Q: What are the two chains we start from?

A: The first is the target, RNA 2',3'-cyclic phosphodiesterase from Bacteria, possibly one domain of it. The second is the binder, a 65-residue minibinder.
Target: MRTFIAIKLPNEVKELLRSIQTGLDRGFHGVSWVKPESIHLTLKFLGEIDDAKVRAIAAELEKAAQGIGPFNLELESVGAFPNARAPRVLWAGIKENPELARLQQNIEKSLVSIGFEAEDRPFTPHLTLCRIKSAEDGRSLGKLLSESRVEAKAAFPVSSFAFIKSVLKPSGAEYTPIREFALTAQNN
Starting binder: SVIIIVDGKEYTVAEAFDLPEKLGMTKKQANELFDILYDYAVGVLTDKQLLKKVEEFMEKFRASQ

Folding the sequences together gives this model.
């Protein structure tokens, strides 16, 4: 099964992301906009896993949640990969947060113990808005982004994260929570 | 940064998006490569996983020639 670990977004954040996408869309045929209901803050992608590993992964994620309480996240900006002049992905950024970084590091550490590869790159939390297949449409969208004052300003609470299964359907990818993990640490 | 090697030439991930046009890939082949590059761009793949998947893709592409 294809799986990942993520924080779910509240509806008001999904609606903000929709409004950003709508404001940038000029009928680009070479741009695939991510459905807002499908946007997650991904902490780690696990890829294809054997169903037999689900229980072991969940046990390690319980450990990763220990010592982390609820926290707030802020959207920061809209950016582009590899760059705004020739973009292939647009994303909304997440303002740096120590508790988010700790959670992500805990997840990486816990899963190494059961054979998952640690991420080589720095954790850069983001929300994918679109993928761009056409270089021409990418240049046009990147210019529009640089000329526009796109504001991705929102704050939202985080009190849990999820272990999620992705299943490809005729209607697109569907996401099913396998398990949720509460962030319940108390004051010392 | 990760470097992709194809036919003895070095490519960044950004440059690898041009490979389908340079090598005359079909639309289906181009989309398969793009999906690998997108997965890396959004953090789904590590550097090692990217290089392995691109290598496997290129072997499949060459076999189709």
């Amino acid at each position: 099964m294809r799986t990942f670990i993520a924080i779910k977004l509240p509806n008001e954040v999904k609606e903000l992301l929709r409004s950003i996408q709508t404001g940038l869309d000029r009928g680009f045929h070479g741009v695939s906009w991510v459905k807002p209901e499908s946007i997650h803050l991904t902490l780690k992608f696990l890829g294809e896993i054997d169903d037999a590993k689900v229980r072991a992964i969940a046990a390690e994620l319980e450990k990763a949640a220990q010592g982390i309480g609820p926290f707030n996240l802020e959207l920061e900006s809209v950016g582009a990969f590899p760059n705004a002049r020739a973009p292939r992905v647009l994303w909304a950024g997440i303002k740096e947060n120590p508790e988010l970084a700790r959670l992500q590091q805990n997840i990486e550490k816990s899963l190494v113990s059961i054979g998952f590869e640690a991420e080589d790159r720095p954790f850069t939390p983001h929300l994918t808005l679109c993928r761009i297949k056409s270089a021409e449409d990418g240049r046009s969208l990147g210019k529009l982004l640089s000329e526009s004052r796109v504001e991705a300003k929102a704050a939202f609470p985080v009190s849990s994260f999820a272990f999620i299964k992705s299943v490809l359907k005729p209607s697109g990818a569907e996401y099913t929570p396998i398990r949720e993990f509460a962030l319940t640490a108390q004051n010392n | 940064s990760v470097i992709i090697i194809v036919d003895g030439k070095e490519y960044t991930v950004a440059e690898a998006f041009d490979l389908p046009e340079k090598l005359g890939m079909t639309k289906k082949q181009a989309n398969e490569l793009f999906d690998i590059l997108y997965d890396y761009a959004v953090g789904v793949l590590t550097d090692k996983q990217l290089l392995k998947k691109v290598e496997e893709f290129m072997e499949k592409f060459r076999a189709s020639q």

Q: Where on the target does the binder sit?

A: On strands carrying Phe45, Phe81, Arg88, Val89, Arg131 and Ile132, and on loops carrying Pro82, Asn83, Lys133 and the stretch from Glu117 to Arg121. So the site mixes greasy patches, a basic area around Arg88, Arg131 and Lys133, and an acidic loop that ends in Arg121. The binder meets it with helix 1, helix 2, the loop after helix 2 and the start of helix 3. Nothing here comes from a lab: a structure prediction model supplies the structures, and its confidence in the interface decides each outcome.

Q: The first variant is Asn31Leu/Tyr40Leu, both on the binder's helix 2. Asn31 only grazes the target's Lys133, while Tyr40 lies against Arg121 and its backbone hydrogen-bonds to that residue. Does the pair make this a weaker binder?

A: Yes, much weaker, by prediction, so the starting design remains the incumbent. The model finds no reliable placement for either leucine, so there are no new contacts to read. Two polar side chains give way to greasy ones near charged target residues, which may be part of the trouble, but the pair can't be split.

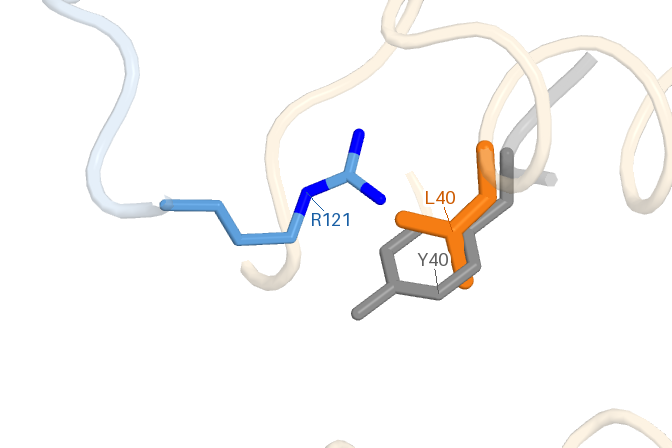
Close-up of Tyr40Leu, with the old side chain in gray, the new one in orange and the target's Arg121 in blue. Here and below, any dashes link polar atoms that lie close in one sampled model; the text counts only contacts that most of the models share.

Q: Next is Ala41Val, on helix 2, where Ala41 rests on the target's Phe81. How does it alter the way the binder recognises the target?

A: Recognition improves, according to the model, and this variant becomes the incumbent. Val41 touches Phe81 and also Val89. Nearby, Tyr38 gains Val89 as Val42 lets go of it. The likely reason is that a slightly larger greasy side chain covers more of a greasy patch.

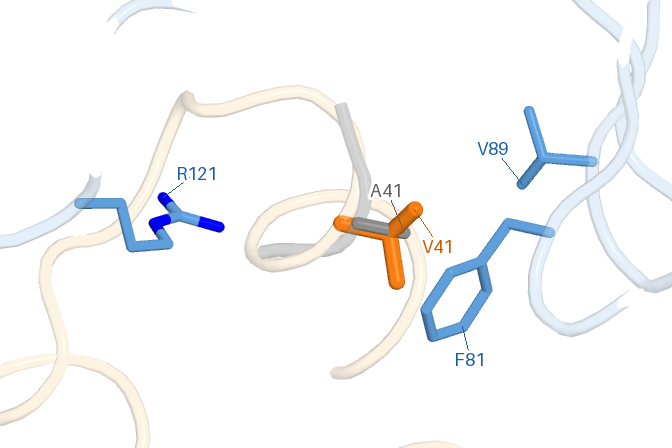
Close-up of Ala41Val beside the target's Phe81, Val89 and Arg121.

Q: Now Ala14Glu/Tyr38Ile. Ala14, on helix 1, sits against Pro82. Tyr38, on helix 2, covers Arg88, Val89, Arg131 and Lys133, and its side chain hydrogen-bonds to the backbone of Ile132 and Lys133. Could this cost the binder some of its grip?

A: No, the grip is predicted to tighten, and the variant is carried forward. Glu14 still meets Pro82. Ile38 keeps only Val89 and Arg131, but the binder's Asp35 now forms a salt bridge with Arg131, and Asn31 reaches Lys133. That new pairing of opposite charges may outweigh the lost hydrogen bonds, though neither substitution can be credited alone.

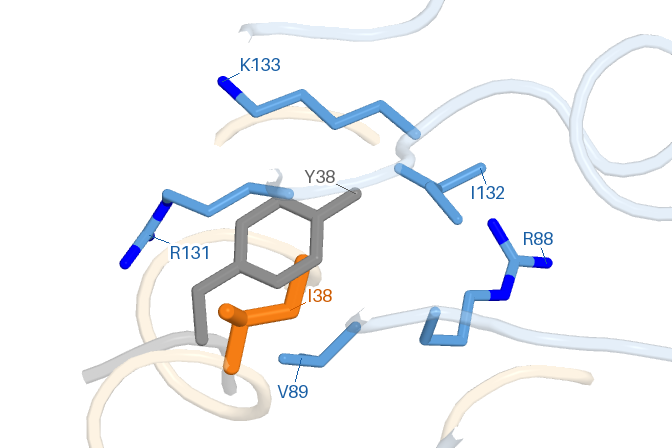
Close-up of Tyr38Ile beside the target's Arg88, Val89, Arg131, Ile132 and Lys133.

Q: Take Phe17Tyr/Val41Ala. Phe17, on helix 1, lies on Arg88, and Val41 on Phe81. Would this hurt how the binder sticks?

A: Yes, it's predicted to hurt badly, and the incumbent stands. Tyr17 touches Pro82 as well as Arg88, Ala41 still meets Phe81, and Ile38 gains Arg88. What disappears is Asp35's link to Arg131, both salt bridge and backbone hydrogen bond. Losing that charge pairing may explain some of the drop, but the two substitutions aren't separated here.

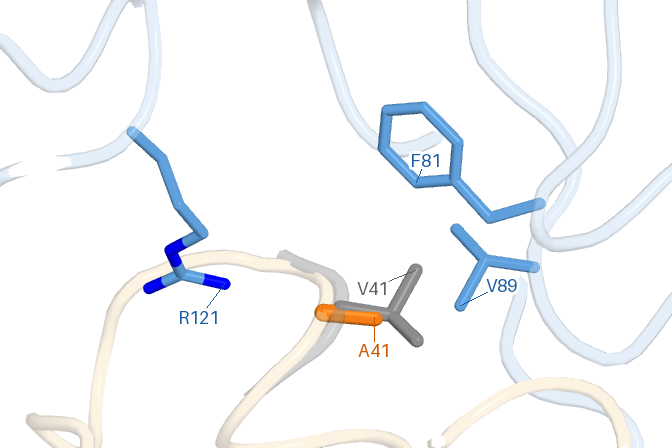
Close-up of Val41Ala beside the target's Phe81, Val89 and Arg121.

Q: Ile38Asn comes alone. Ile38 packs against Val89 and Arg131. Up, down or flat: predicted binding after this one?

A: Down, and by a lot, so the incumbent is unchanged. Asn38 holds on to Arg131 but loses Val89, and Asp35 loses its backbone hydrogen bond to Arg131. A polar side chain is probably a poor partner for Val89. With a single substitution, the predicted loss belongs to this position.

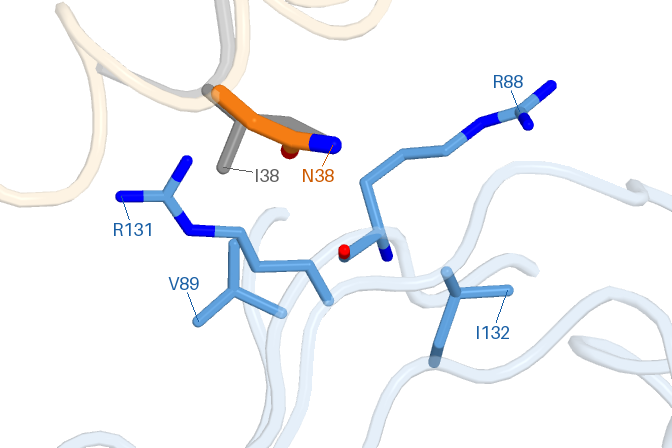
Close-up of Ile38Asn beside the target's Arg88, Val89, Arg131 and Ile132.

Q: Then Asn31Asp/Val41Ala, with Asn31 against Lys133 and Val41 against Phe81. Does this make a weaker binder?

A: No, a stronger one, the model expects, and it becomes the incumbent. Asp31 stays on Lys133 and Ala41 on Phe81, while Val13 gains Phe81 and Ile38 gains Arg88. A negative charge beside Lys133 plausibly helps, but the credit is shared. The result also shows that alanine at 41 need not be harmful.

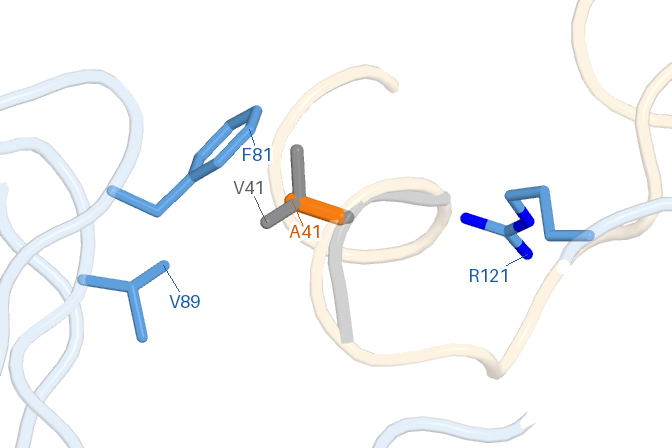
Close-up of Val41Ala, here made together with Asn31Asp, beside the target's Phe81, Val89 and Arg121.

Q: What about Phe17Leu/Val42Ser? Phe17 lies on Arg88, and Val42, on helix 2, on Val89. How does the pair alter recognition?

A: Recognition worsens sharply in the prediction, and the incumbent stays. The whole binder shifts on the target. Leu17 touches Phe81, Pro82 and Arg88, whereas Ser42 gives up Val89 for a backbone-to-backbone hydrogen bond with Thr124. Placing a small polar side chain where a greasy one met Val89 may be a cause, but the pair leaves that open.

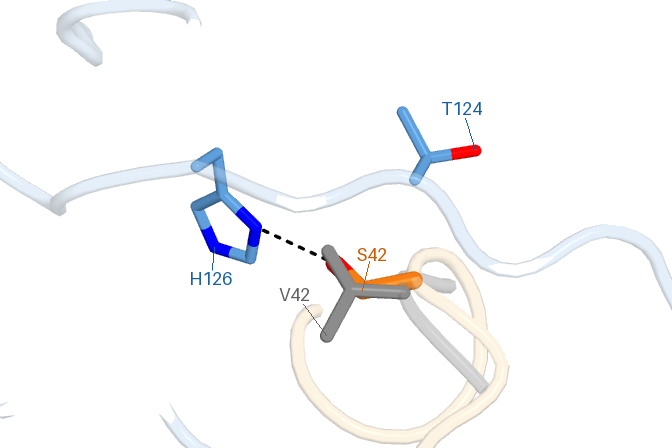
Close-up of Val42Ser beside the target's Thr124 and His126, with the old binder laid onto the new pose.

Q: Asp47Glu is at the start of helix 3, where Asp47 sits uncomfortably close to two like charges, Glu119 and Asp120. Could it cost some grip?

A: No, the grip is predicted to stay about as before, and the incumbent is kept. Glu47 is still near Asp120. One acid replaces another, so the repulsion probably persists.

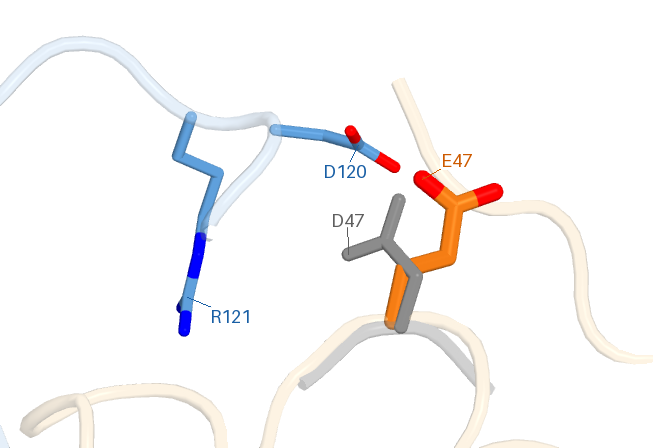
Close-up of Asp47Glu beside the target's Asp120 and Arg121.

Q: Val42Ile, then, with Val42 resting on Val89. Would it hurt how the binder sticks?

A: Likely no real effect, says the model, and the incumbent doesn't change. Ile42 makes the same contact with Val89. The two side chains are both greasy and close in size, which fits a flat result.

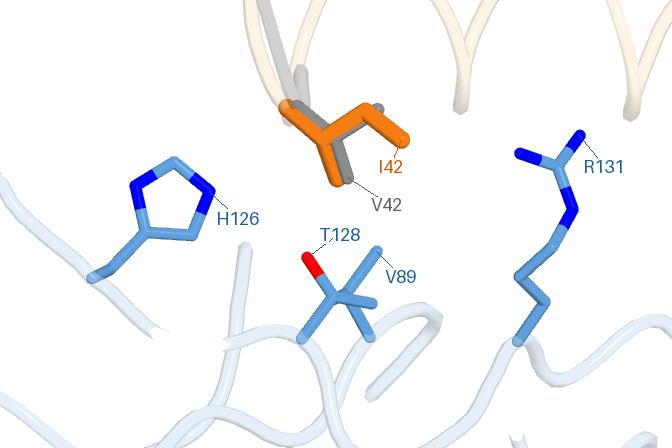
Close-up of Val42Ile beside the target's Val89, His126, Thr128 and Arg131.

Q: Glu14Asn/Tyr40Arg next. Glu14 touches Pro82 and hydrogen-bonds to Asn83. Tyr40 lies on Arg121, with its backbone hydrogen-bonded there. Up, down or flat?

A: Far down, as predicted, so the incumbent holds. Arg40 does form salt bridges with Glu119 and Asp120, but it also crowds the like charge of Arg121. Asn14 reaches Phe81 and Pro82 and no longer bonds to Asn83, and both Asp31 and Phe34 lose Lys133. The repulsion at Arg121 may count against the arginine, though the pair can't be untangled.

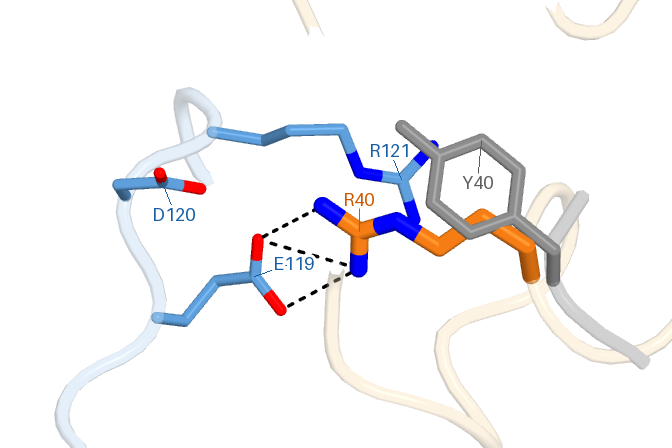
Close-up of Tyr40Arg beside the target's Glu119, Asp120 and Arg121.

Q: Phe17Tyr now comes on its own, with Phe17 against Arg88. Does it make a weaker binder?

A: Yes, weaker by prediction, and the incumbent stays. Tyr17 adds Pro82 to Arg88, while Val13 loses Phe81. The added hydroxyl may sit poorly in a mostly greasy spot, but the contacts alone don't settle it.

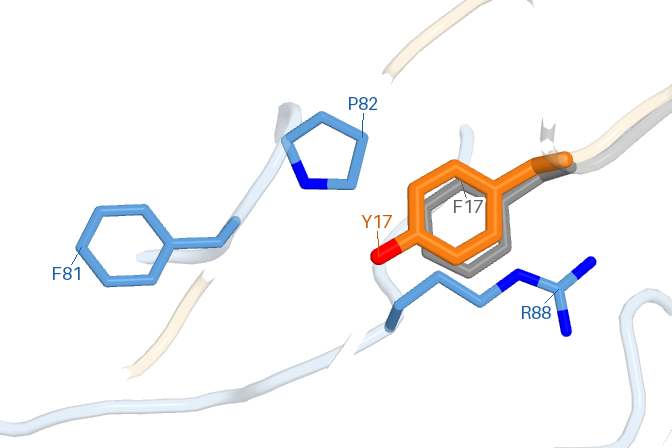
Close-up of Phe17Tyr beside the target's Phe81, Pro82 and Arg88.

Q: And Phe17Trp/Asp35Ser? Phe17 lies on Arg88, and Asp35, on helix 2, forms salt bridges with Arg131 and Lys133. How does recognition change?

A: It worsens greatly, the model predicts, leaving the incumbent in place. Trp17 touches Pro82 and Arg88, but Ser35 has no lasting contact and Glu14 loses both of its own. Serine has no charge to offer two basic residues, a likely part of the loss, with tryptophan's share unknown.

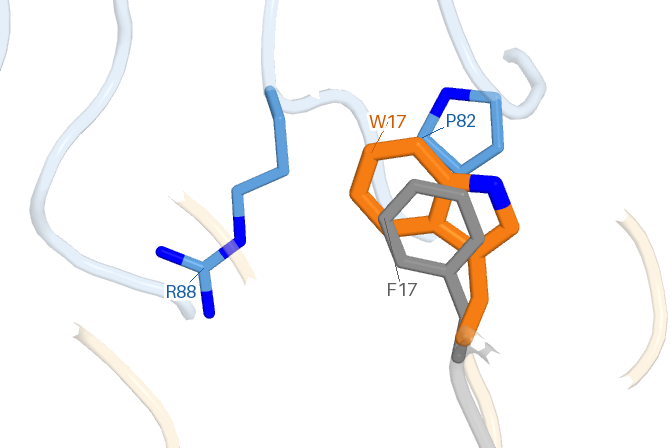
Close-up of Phe17Trp beside the target's Pro82 and Arg88, with the old binder laid onto the new pose.

Q: Consider Phe34Gln/Asp35Glu, neighbours on helix 2. Phe34 covers Arg88 and Lys133, and Asp35 bridges Arg131 and Lys133. Could this cost some grip?

A: Yes, the grip is predicted to loosen a great deal, and the incumbent remains. Gln34 gains hydrogen bonds to Arg88 and to the backbone of Ile132 and Lys133, yet Glu35 keeps only Lys133. The missing salt bridge to Arg131 may matter more than the new bonds, but the two changes came together.

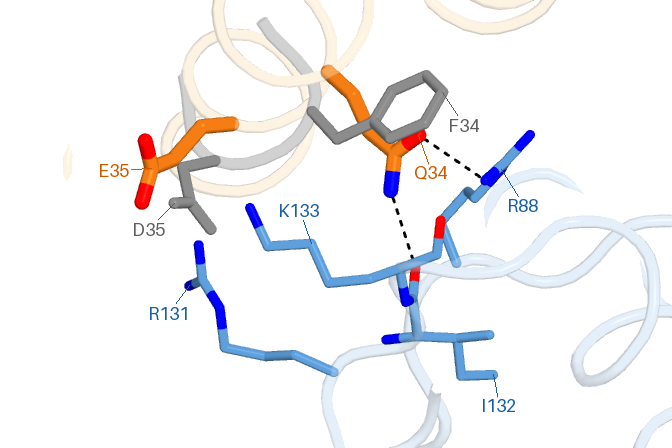
Close-up of Phe34Gln/Asp35Glu beside the target's Arg88, Arg131, Ile132 and Lys133.

Q: Ala41Lys replaces the alanine that rests on Phe81. Would it hurt how the binder sticks?

A: Yes, severely, by prediction, and the incumbent is kept. The model can't place Lys41 with any certainty, so its contacts are unknown. A long, charged side chain probably doesn't suit a spot facing Phe81.

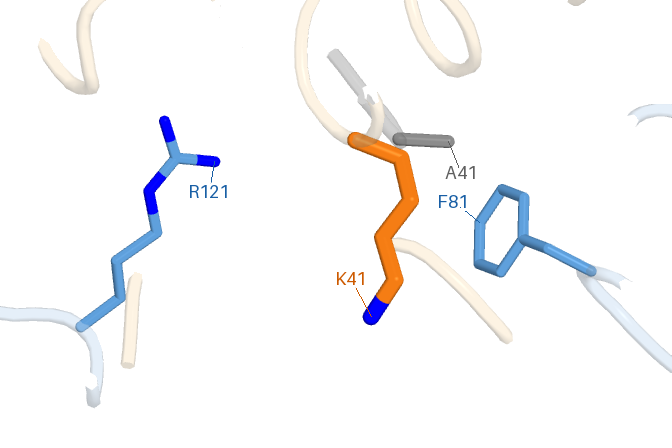
Close-up of Ala41Lys beside the target's Phe81 and Arg121.

Q: Phe34Leu/Val42Ile follows, with Phe34 on Arg88 and Lys133, and Val42 on Val89. Up, down or flat?

A: Up, in the model's view, and this becomes the incumbent. Leu34 keeps Lys133 but not Arg88, Ile42 stays on Val89, and Phe17 now reaches Phe81 and Pro82 too. Since Val42Ile was flat alone, the smaller side chain at 34 may matter more, perhaps by leaving Phe17 more room. Phe34Leu was never tried by itself, however.

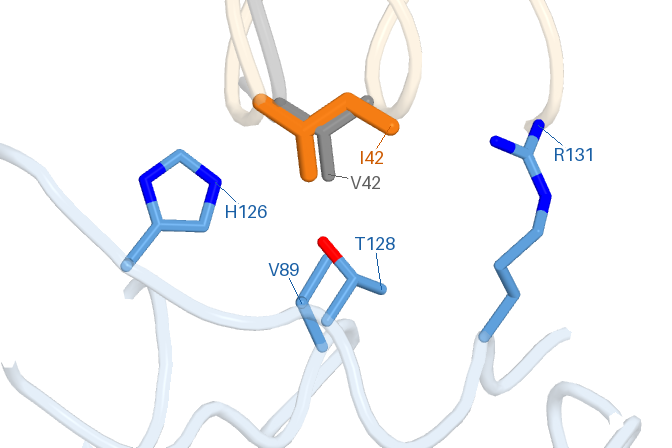
Close-up of Val42Ile, here made together with Phe34Leu, beside the target's Val89, His126, Thr128 and Arg131.

Q: Glu14Leu/Ile38Asp: Glu14 touches Pro82 and hydrogen-bonds to Asn83, and Ile38 covers Arg88, Val89 and Arg131. Does this make a weaker binder?

A: Yes, far weaker as predicted, so the incumbent stands. Neither new side chain can be placed reliably. A charged group facing Val89 is a plausible problem, but Glu14Leu may share the blame.

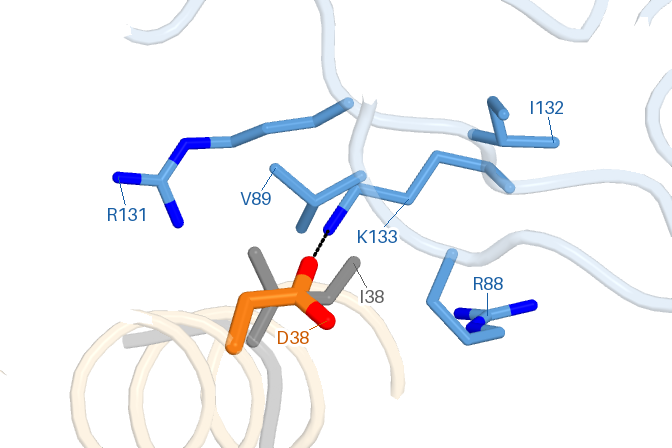
Close-up of Ile38Asp beside the target's Arg88, Val89, Arg131, Ile132 and Lys133.

Q: Which design is the best overall, then?

A: The one from Phe34Leu/Val42Ile, predicted to be far better than the start. It differs from the starting binder by Ala14Glu, Asn31Asp, Phe34Leu, Tyr38Ile and Val42Ile, with position 41 back to alanine.
Final binder: SVIIIVDGKEYTVEEAFDLPEKLGMTKKQADELLDILIDYAIGVLTDKQLLKKVEEFMEKFRASQ

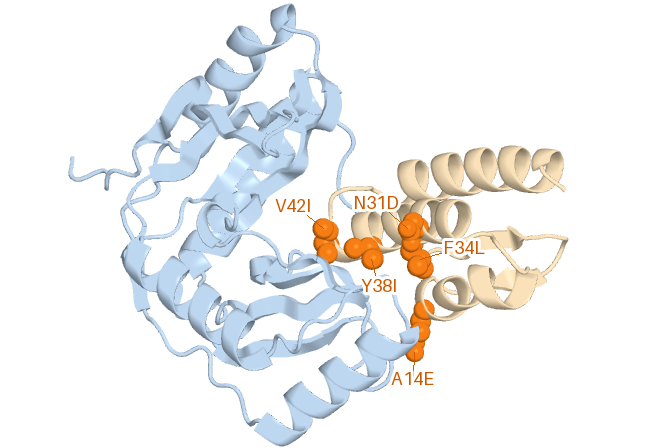
The whole final complex, with the target in pale blue, the binder in pale orange and the side chains that differ from the start as orange spheres.

Q: So what does this target want from a binder?

A: The predictions favor a greasy centre on helix 2. Position 38 suits isoleucine over Val89 and between Arg88 and Arg131; asparagine fails there alone, and aspartate fails in company. Position 41 needs something small and greasy against Phe81, alanine or valine, and not lysine. Position 42 takes valine or isoleucine equally well on Val89, while serine appears only in a failed pair.

Around that centre, acids suit the basic area. Asp35 bridges Arg131 and Lys133, and both variants that replace it fall far, though each carries a second change. Asp31 beside Lys133 and Glu14 beside Pro82 and Asn83 arrived in winning pairs, so their own shares are uncertain, as is that of Leu34.

On helix 1, phenylalanine is the best choice seen at 17: tyrosine is worse alone, and leucine and tryptophan appear only in losing pairs. Tyr40 is best kept against Arg121, since leucine and arginine both sit in failed pairs. At 47, aspartate and glutamate score alike, and both leave an acid near the target's acidic loop; a neutral or basic residue there is untested. Above all, avoid putting polar or charged side chains against Phe81 and Val89.